# Side-chain substitutions in a nanobody against a DUF2624 protein

Let us begin with a tyrosine. It sits on a helix of our target, a DUF2624 domain-containing protein, in a site that mixes hydrophobic side chains with arginines, and it offers a binder both a ring to lean on and a hydroxyl for hydrogen bonding.

Here is the target: MILIQKIVLQRLNQITANDLLRYAKQYGVSLTSNQAAEVAKLMNGKNVNIFNDAERSRLLKQVEAITSKQTAQTVNDLFNQFTS

And here is the starting nanobody: QLQLVETGGGLVKPGGSLRLSCVVSGFPADVGRMAWVRQAPGKELEWVSDIYAFAGLTYYADSVKGRFTISTDNAKNTLYLQMSSLKPEDTAVYYCARLEVKGGEARYYWGQGTQVTVSS

Modelled complex:
């Protein structure tokens, strides 16, 4: 829904490295503190629209480069929980 | 692996209170949709409440609105249902549930349930 999407984007725009470390732990994937900081920089304050396919795909490629294919797939699965 | 475990059920008198807990493993409880559903003896499953904790949104069935509160504790990865002003018609097995959409297919994950009995 449009309202839920706006709220999700606002929250993602404020995402922190600590948030990412918690999510990684809960998903059971490896993420170092340095990787979390780098991924957070891709999103925090950048107004990335994960509901736009091109922006989402570009973000996921950047996440994969910093981390791994497995971690990028986990982030993709996380984003899918908001697009239904 | 994804796992949901409900606890906190029991016998209470009408007007009483209970807090149900659902410990979540394998994914963050605050991402996506988490729900409480219930099944009274001989009845169909009834949706009780939804939470989209990442977005800070909660929803309630009319039958429980104002009496039940859904929440998450992100540090414990736990979903709660705080129930107050309980009535005999709230007697049911309560399930913690998660709806996931994967590959265009909706899948429901359920815990084992916890029994709530409201009786004089």
């Amino acid at each position: 829904m449009i309202l839920i999407q706006k709220i999700v984007l606002q929250r993602l725009n404020q995402i922190t490295a600590n948030d990412l470390l918690r999510y990684a732990k809960q998903y059971g994937v490896s993420l170092t503190s340095n990787q979390a900081a780098e991924v957070a920089k891709l999103m925090n304050g950048k107004n990335v629209n994960i509901f736009n396919d091109a922006e989402r795909s570009r973000l996921l490629k950047q996440v994969e480069a910093i981390t791994s294919k497995q971690t990028a797939q986990t982030v993709n699965d996380l984003f899918n929980q908001f697009t239904s | 692996q994804l796992q949901l475990v409900e606890t906190g059920g029991g016998l209470v008198k009408p007007g009483g209170s209970l807090r149900l807990s659902c410990v979540v493993s394998g994914f963050p409880a605050d991402v996506g949709r988490m729900a409480w559903v219930r099944q009274a003896p001989g009845k169909e499953l009834e949706w009780v409440s939804d939470i989209y904790a990442f977005a800070g949104l909660t929803y309630y069935a009319d039958s429980v609105k104002g009496r039940f509160t859904i929440s998450t504790d992100n540090a414990k990865n736990t979903l709660y249902l705080q129930m107050s002003s309980l009535k005999p018609e709230d007697t049911a097995v309560y399930y913690c549930a998660r709806l996931e959409v994967k590959g265009g297919e909706a899948r429901y994950y359920w815990g084992q349930g916890t029994q709530v009995t409201v009786s004089s």

The structures and binding effects we discuss are computed, and would need confirming by experiment. Numbering runs sequentially along each chain, without an antibody scheme. Each round makes a substitution in the template, meaning the best nanobody so far.

Round 1. We start in CDR2 with Phe54→Val. The phenylalanine rests against the target's Val8, Arg11, Leu12 and Phe82. Predicted affinity falls sharply. No reliable bound structure emerges, but valine is probably too short to span this largely hydrophobic patch.

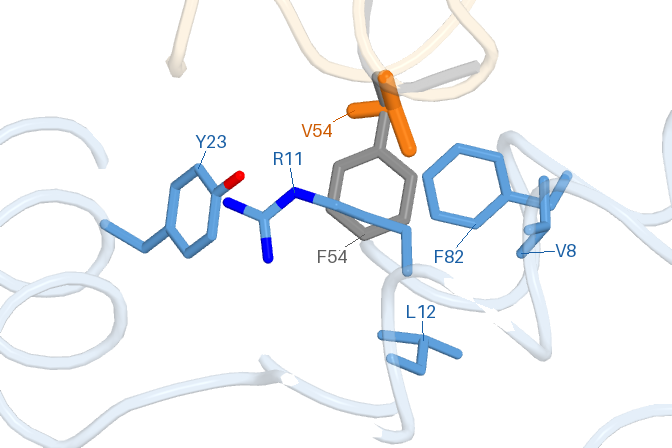
Phe54→Val laid onto the template's pose, with the old side chain gray, the new one orange, and target Val8, Arg11, Leu12, Tyr23 and Phe82 blue. In every panel, a dashed line is a polar contact in that particular model; the text goes by what most predictions agree on, which may be fewer bonds.

Round 2. Pro28→Leu changes a CDR1 residue lying against the target's Tyr23, Gln26 and Tyr27. This is predicted to be strongly deleterious. The variant cannot be placed with confidence; proline's compact, rigid ring may shape the loop to fit the tyrosines.

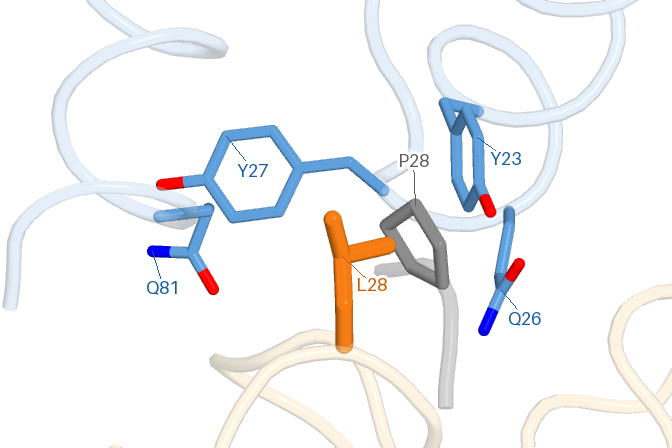
Pro28→Leu with target Tyr23, Gln26, Tyr27 and Gln81.

Round 3. Phe54→Thr replaces the ring that meets the target's Val8, Arg11, Leu12 and Phe82. The design ranks far lower. We have no dependable pose, though a small, polar side chain presumably covers this surface poorly.

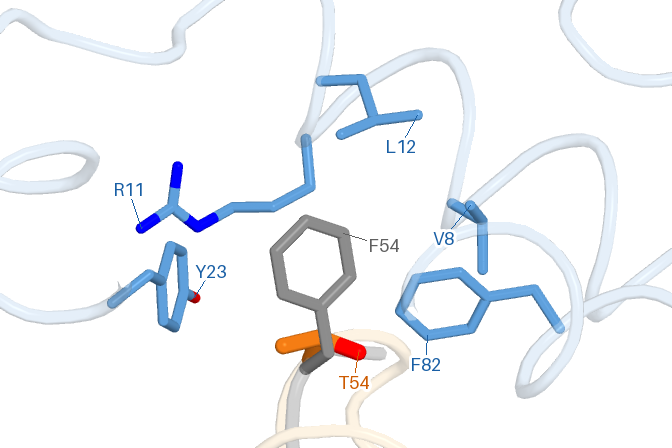
Phe54→Thr laid onto the template's pose, near target Val8, Arg11, Leu12 and Phe82.

Round 4. Now take Asp30→Trp in CDR1. The aspartate forms a salt bridge with target Arg22, and both touches and hydrogen-bonds to Tyr23, our opening tyrosine. The substitution is predicted to impair binding severely. Its contacts are uncertain, and either lost charge or added bulk could contribute.

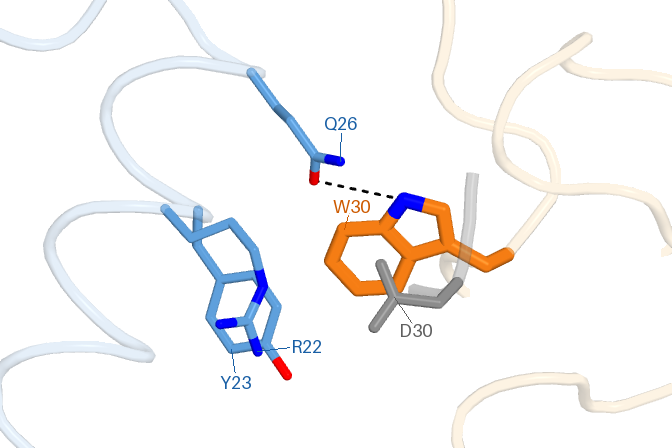
Asp30→Trp with target Arg22, Tyr23 and Gln26.

Round 5. Phe54→Met puts a flexible chain where the ring contacts target Val8, Arg11, Leu12 and Phe82. Predicted affinity is lower. Methionine keeps Arg11 and Phe82, and adds target Tyr23 and a backbone hydrogen bond to Arg11, but lets go of Val8 and Leu12. The binder's Asn74 and Val101 also lose interactions. Incomplete coverage of the patch is a likely cost.

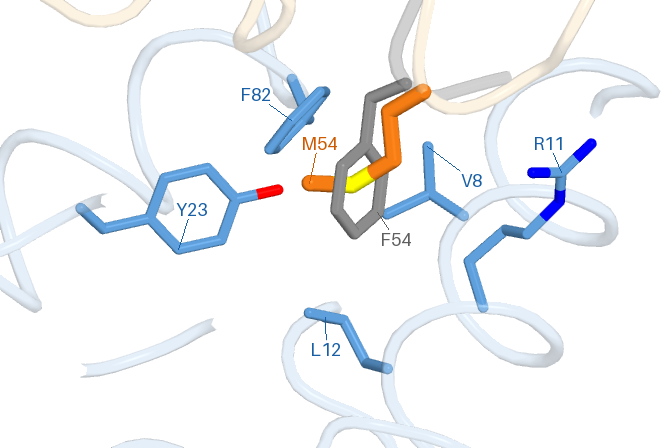
Phe54→Met among target Val8, Arg11, Leu12, Tyr23 and Phe82.

Round 6. Further along CDR2, Leu57→Phe alters a contact with the target's Ile4 and Ile7. The change is predicted to be neutral, so leucine stays. The ring keeps both partners and reaches target Leu3, suggesting that there is room here but little reward for filling it.

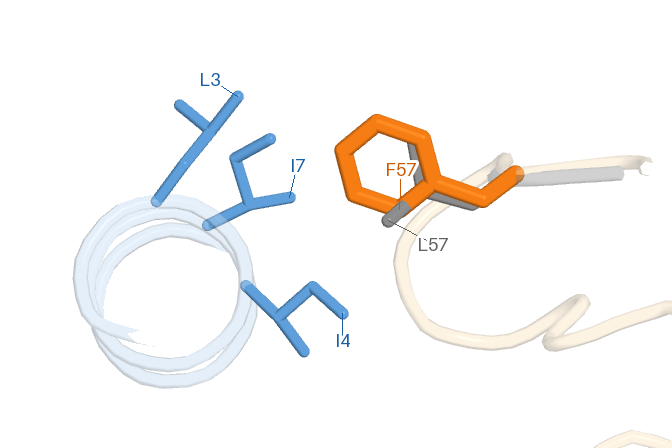
Leu57→Phe beside target Leu3, Ile4 and Ile7.

Round 7. With Asp30→Tyr, we replace the acid that engages target Arg22 and Tyr23. This variant ranks lower. The new ring still touches Tyr23, but the salt bridge and hydrogen bond are gone, which probably explains the drop. Meanwhile, a hydrogen bond to target Gln26 passes from the binder's Asn77 to its Asn74.

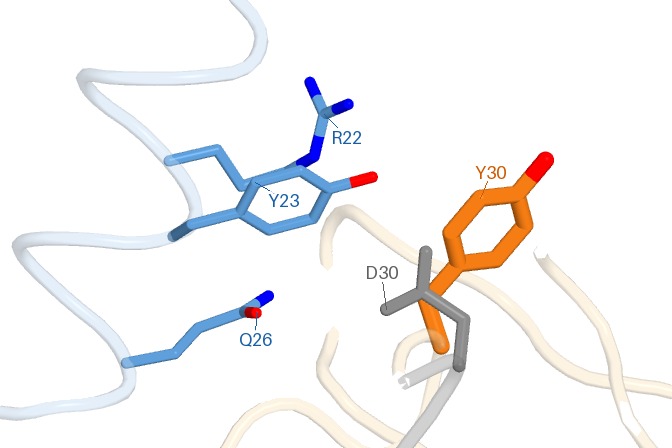
Asp30→Tyr with target Arg22, Tyr23 and Gln26.

Round 8. Asp30→Asn offers those same target partners, Arg22 and Tyr23, an amide of similar size. Predicted affinity falls steeply. There is no trustworthy structure to inspect, but with shape nearly unchanged, the missing negative charge is the natural suspect.

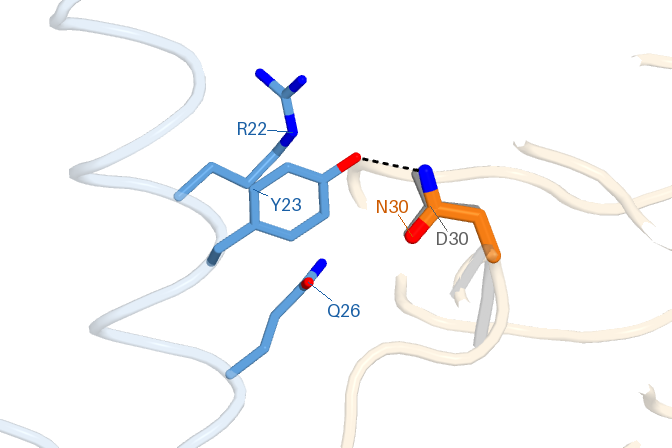
Asp30→Asn with target Arg22, Tyr23 and Gln26.

Round 9. Asp30→Phe exchanges the carboxylate bonded to target Arg22 and Tyr23 for a plain aromatic ring. It is predicted to be highly deleterious. The binding geometry is unresolved, but the result fits a need for an acid here.

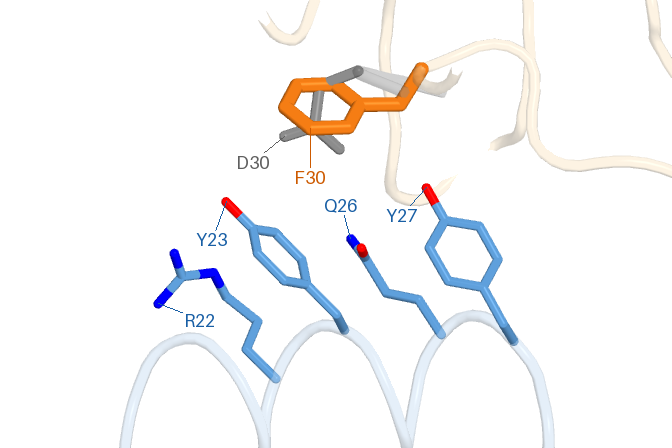
Asp30→Phe with target Arg22, Tyr23, Gln26 and Tyr27.

Round 10. Phe54→Tyr adds a hydroxyl to the ring seated on target Val8, Arg11, Leu12 and Phe82. This is predicted to impair binding. Tyrosine retains all those partners, adding target Tyr23 and a backbone hydrogen bond to Arg11, so the contacts do not explain the loss. Perhaps burying the hydroxyl is costly.

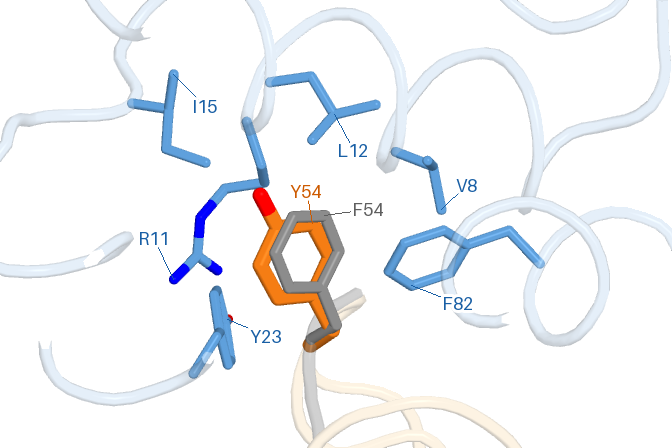
Phe54→Tyr among target Val8, Arg11, Leu12, Ile15, Tyr23 and Phe82.

Round 11. We move to CDR3 for Val101→Leu, where valine touches the target's terminal Ser84. Predicted affinity is essentially unchanged, and the template keeps valine. Leucine holds that contact and gains a backbone hydrogen bond to target Gln81, apparently with little net effect.

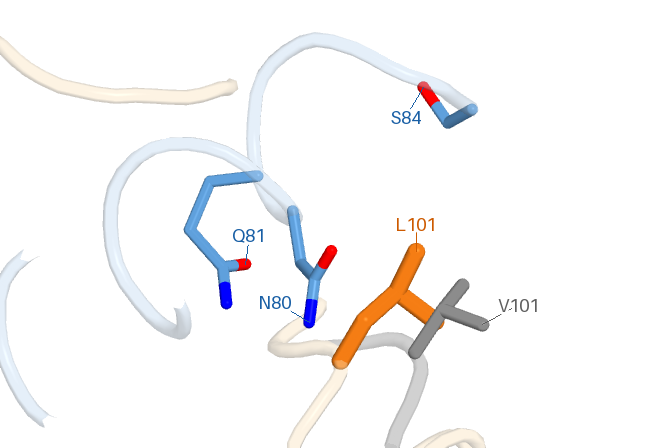
Val101→Leu near target Asn80, Gln81 and Ser84.

Round 12. Asp30→Glu lengthens by one methylene the side chain paired with target Arg22 and Tyr23. Predicted affinity rises, and this design becomes the template. Glutamate preserves those interactions and adds a salt bridge to target Arg11, although the binder's Asn74 no longer touches Arg22. The extra reach likely lets one acid serve both arginines.

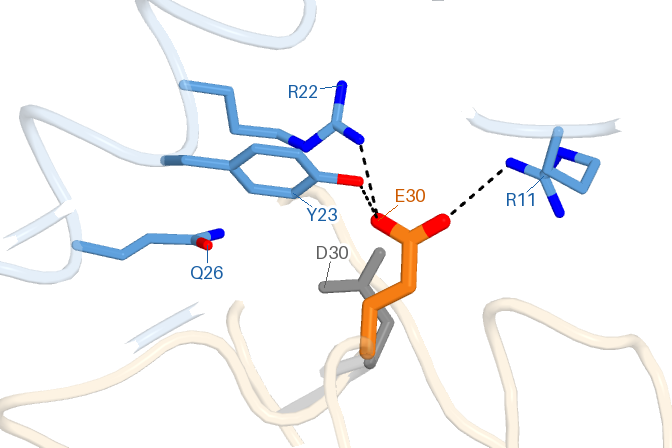
Asp30→Glu with target Arg11, Arg22, Tyr23 and Gln26.

Round 13. In CDR3, Lys102→Arg replaces a lysine that only grazes target Asp77. The substitution is predicted to be beneficial, and we carry it forward. Arginine settles against Asp77, plausibly because its broad, positively charged tip meets the acid more readily.

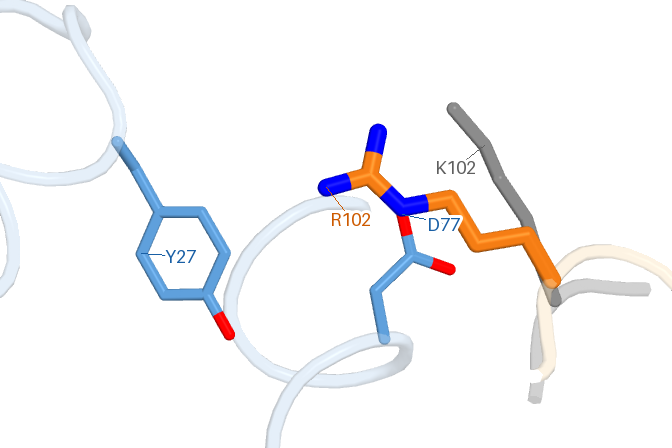
Lys102→Arg with target Tyr27 and Asp77.

Round 14. Leu99→Phe enlarges a CDR3 residue in marginal contact with target Gln81. The design ranks lower than the template. Phenylalanine engages Gln81 no better; elsewhere, binder Phe27 gains contact with target Tyr27, while binder Glu100 loses its hydrogen bond to Gln81. The effect may be indirect, through a shift in the loop.

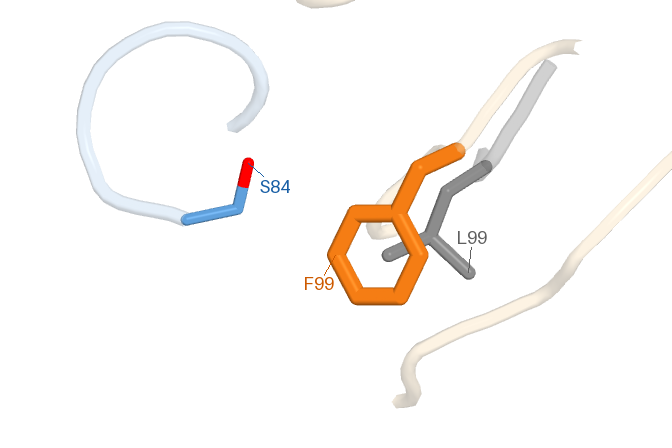
Leu99→Phe with target Ser84.

Round 15. Consider Phe54→Leu. In the current template, phenylalanine covers target Val8, Arg11, Leu12 and Phe82, with a backbone hydrogen bond to Arg11. Predicted affinity is much lower. Leucine keeps only the packing against Arg11 and Phe82. Binder Glu30 also loses its bridge to Arg11, and binder Asn74 its backbone hydrogen bond to target Gln26. Hydrophobicity alone seems insufficient without the ring's shape.

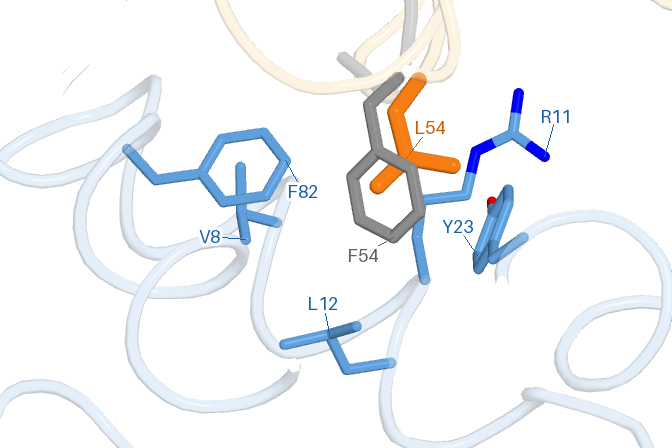
Phe54→Leu among target Val8, Arg11, Leu12, Tyr23 and Phe82.

Round 16. Glu100→Leu changes the CDR3 acid that hydrogen-bonds to target Gln81. It is predicted to improve binding, and joins the template. Leucine itself hardly meets Gln81, but binder Gly26 gains a backbone-to-backbone hydrogen bond with target Gln26, and binder Phe27 gains contact with target Tyr27 and Leu78. The benefit may therefore come from CDR1 seating more closely.

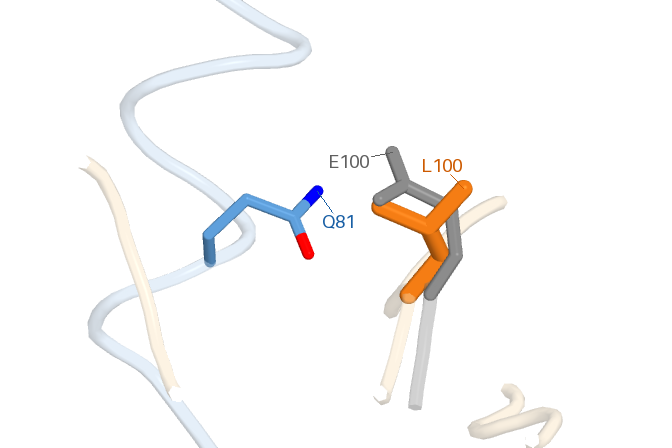
Glu100→Leu with target Gln81.

Our best design thus combines Asp30→Glu, Lys102→Arg and Glu100→Leu. It ranks far higher than the starting nanobody, and its interface is predicted with confidence.

Here is its sequence: QLQLVETGGGLVKPGGSLRLSCVVSGFPAEVGRMAWVRQAPGKELEWVSDIYAFAGLTYYADSVKGRFTISTDNAKNTLYLQMSSLKPEDTAVYYCARLLVRGGEARYYWGQGTQVTVSS

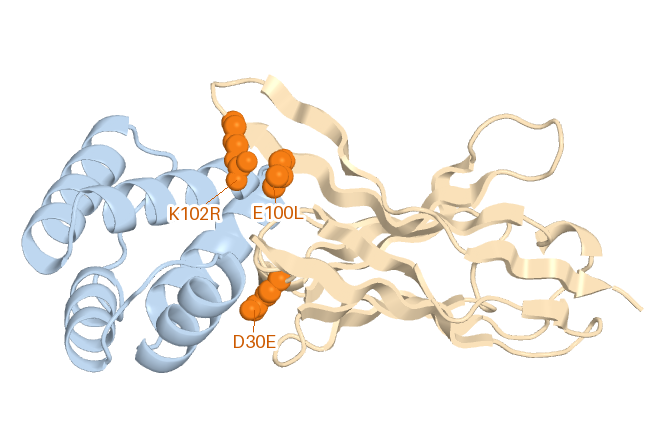
The final complex, with the target pale blue, the binder pale orange, and side chains that differ from the start as orange spheres.

So what does this target want from a binder? The predictions favor phenylalanine at binder position 54, spread over the target's Val8, Arg11, Leu12, Ile15, Tyr23 and Phe82. They favor an acid at position 30, preferably glutamate, which links target Arg11 and Arg22 while hydrogen-bonding to Tyr23. Proline at position 28, against that same tyrosine, is also worth keeping, though we have seen only one alternative.

In CDR3, the predictions prefer arginine at 102, which forms a salt bridge with target Asp77 in the final model, and leucine over glutamate at 100. Binder positions 57 and 101 accept a larger hydrophobic residue without predicted gain. What they advise against is an uncharged residue at 30, a smaller or hydroxyl-bearing one at 54, leucine at 28 and phenylalanine at 99. The favored binder surrounds the target's Tyr23 with well-fitted nonpolar side chains and answers the neighboring arginines with negative charge.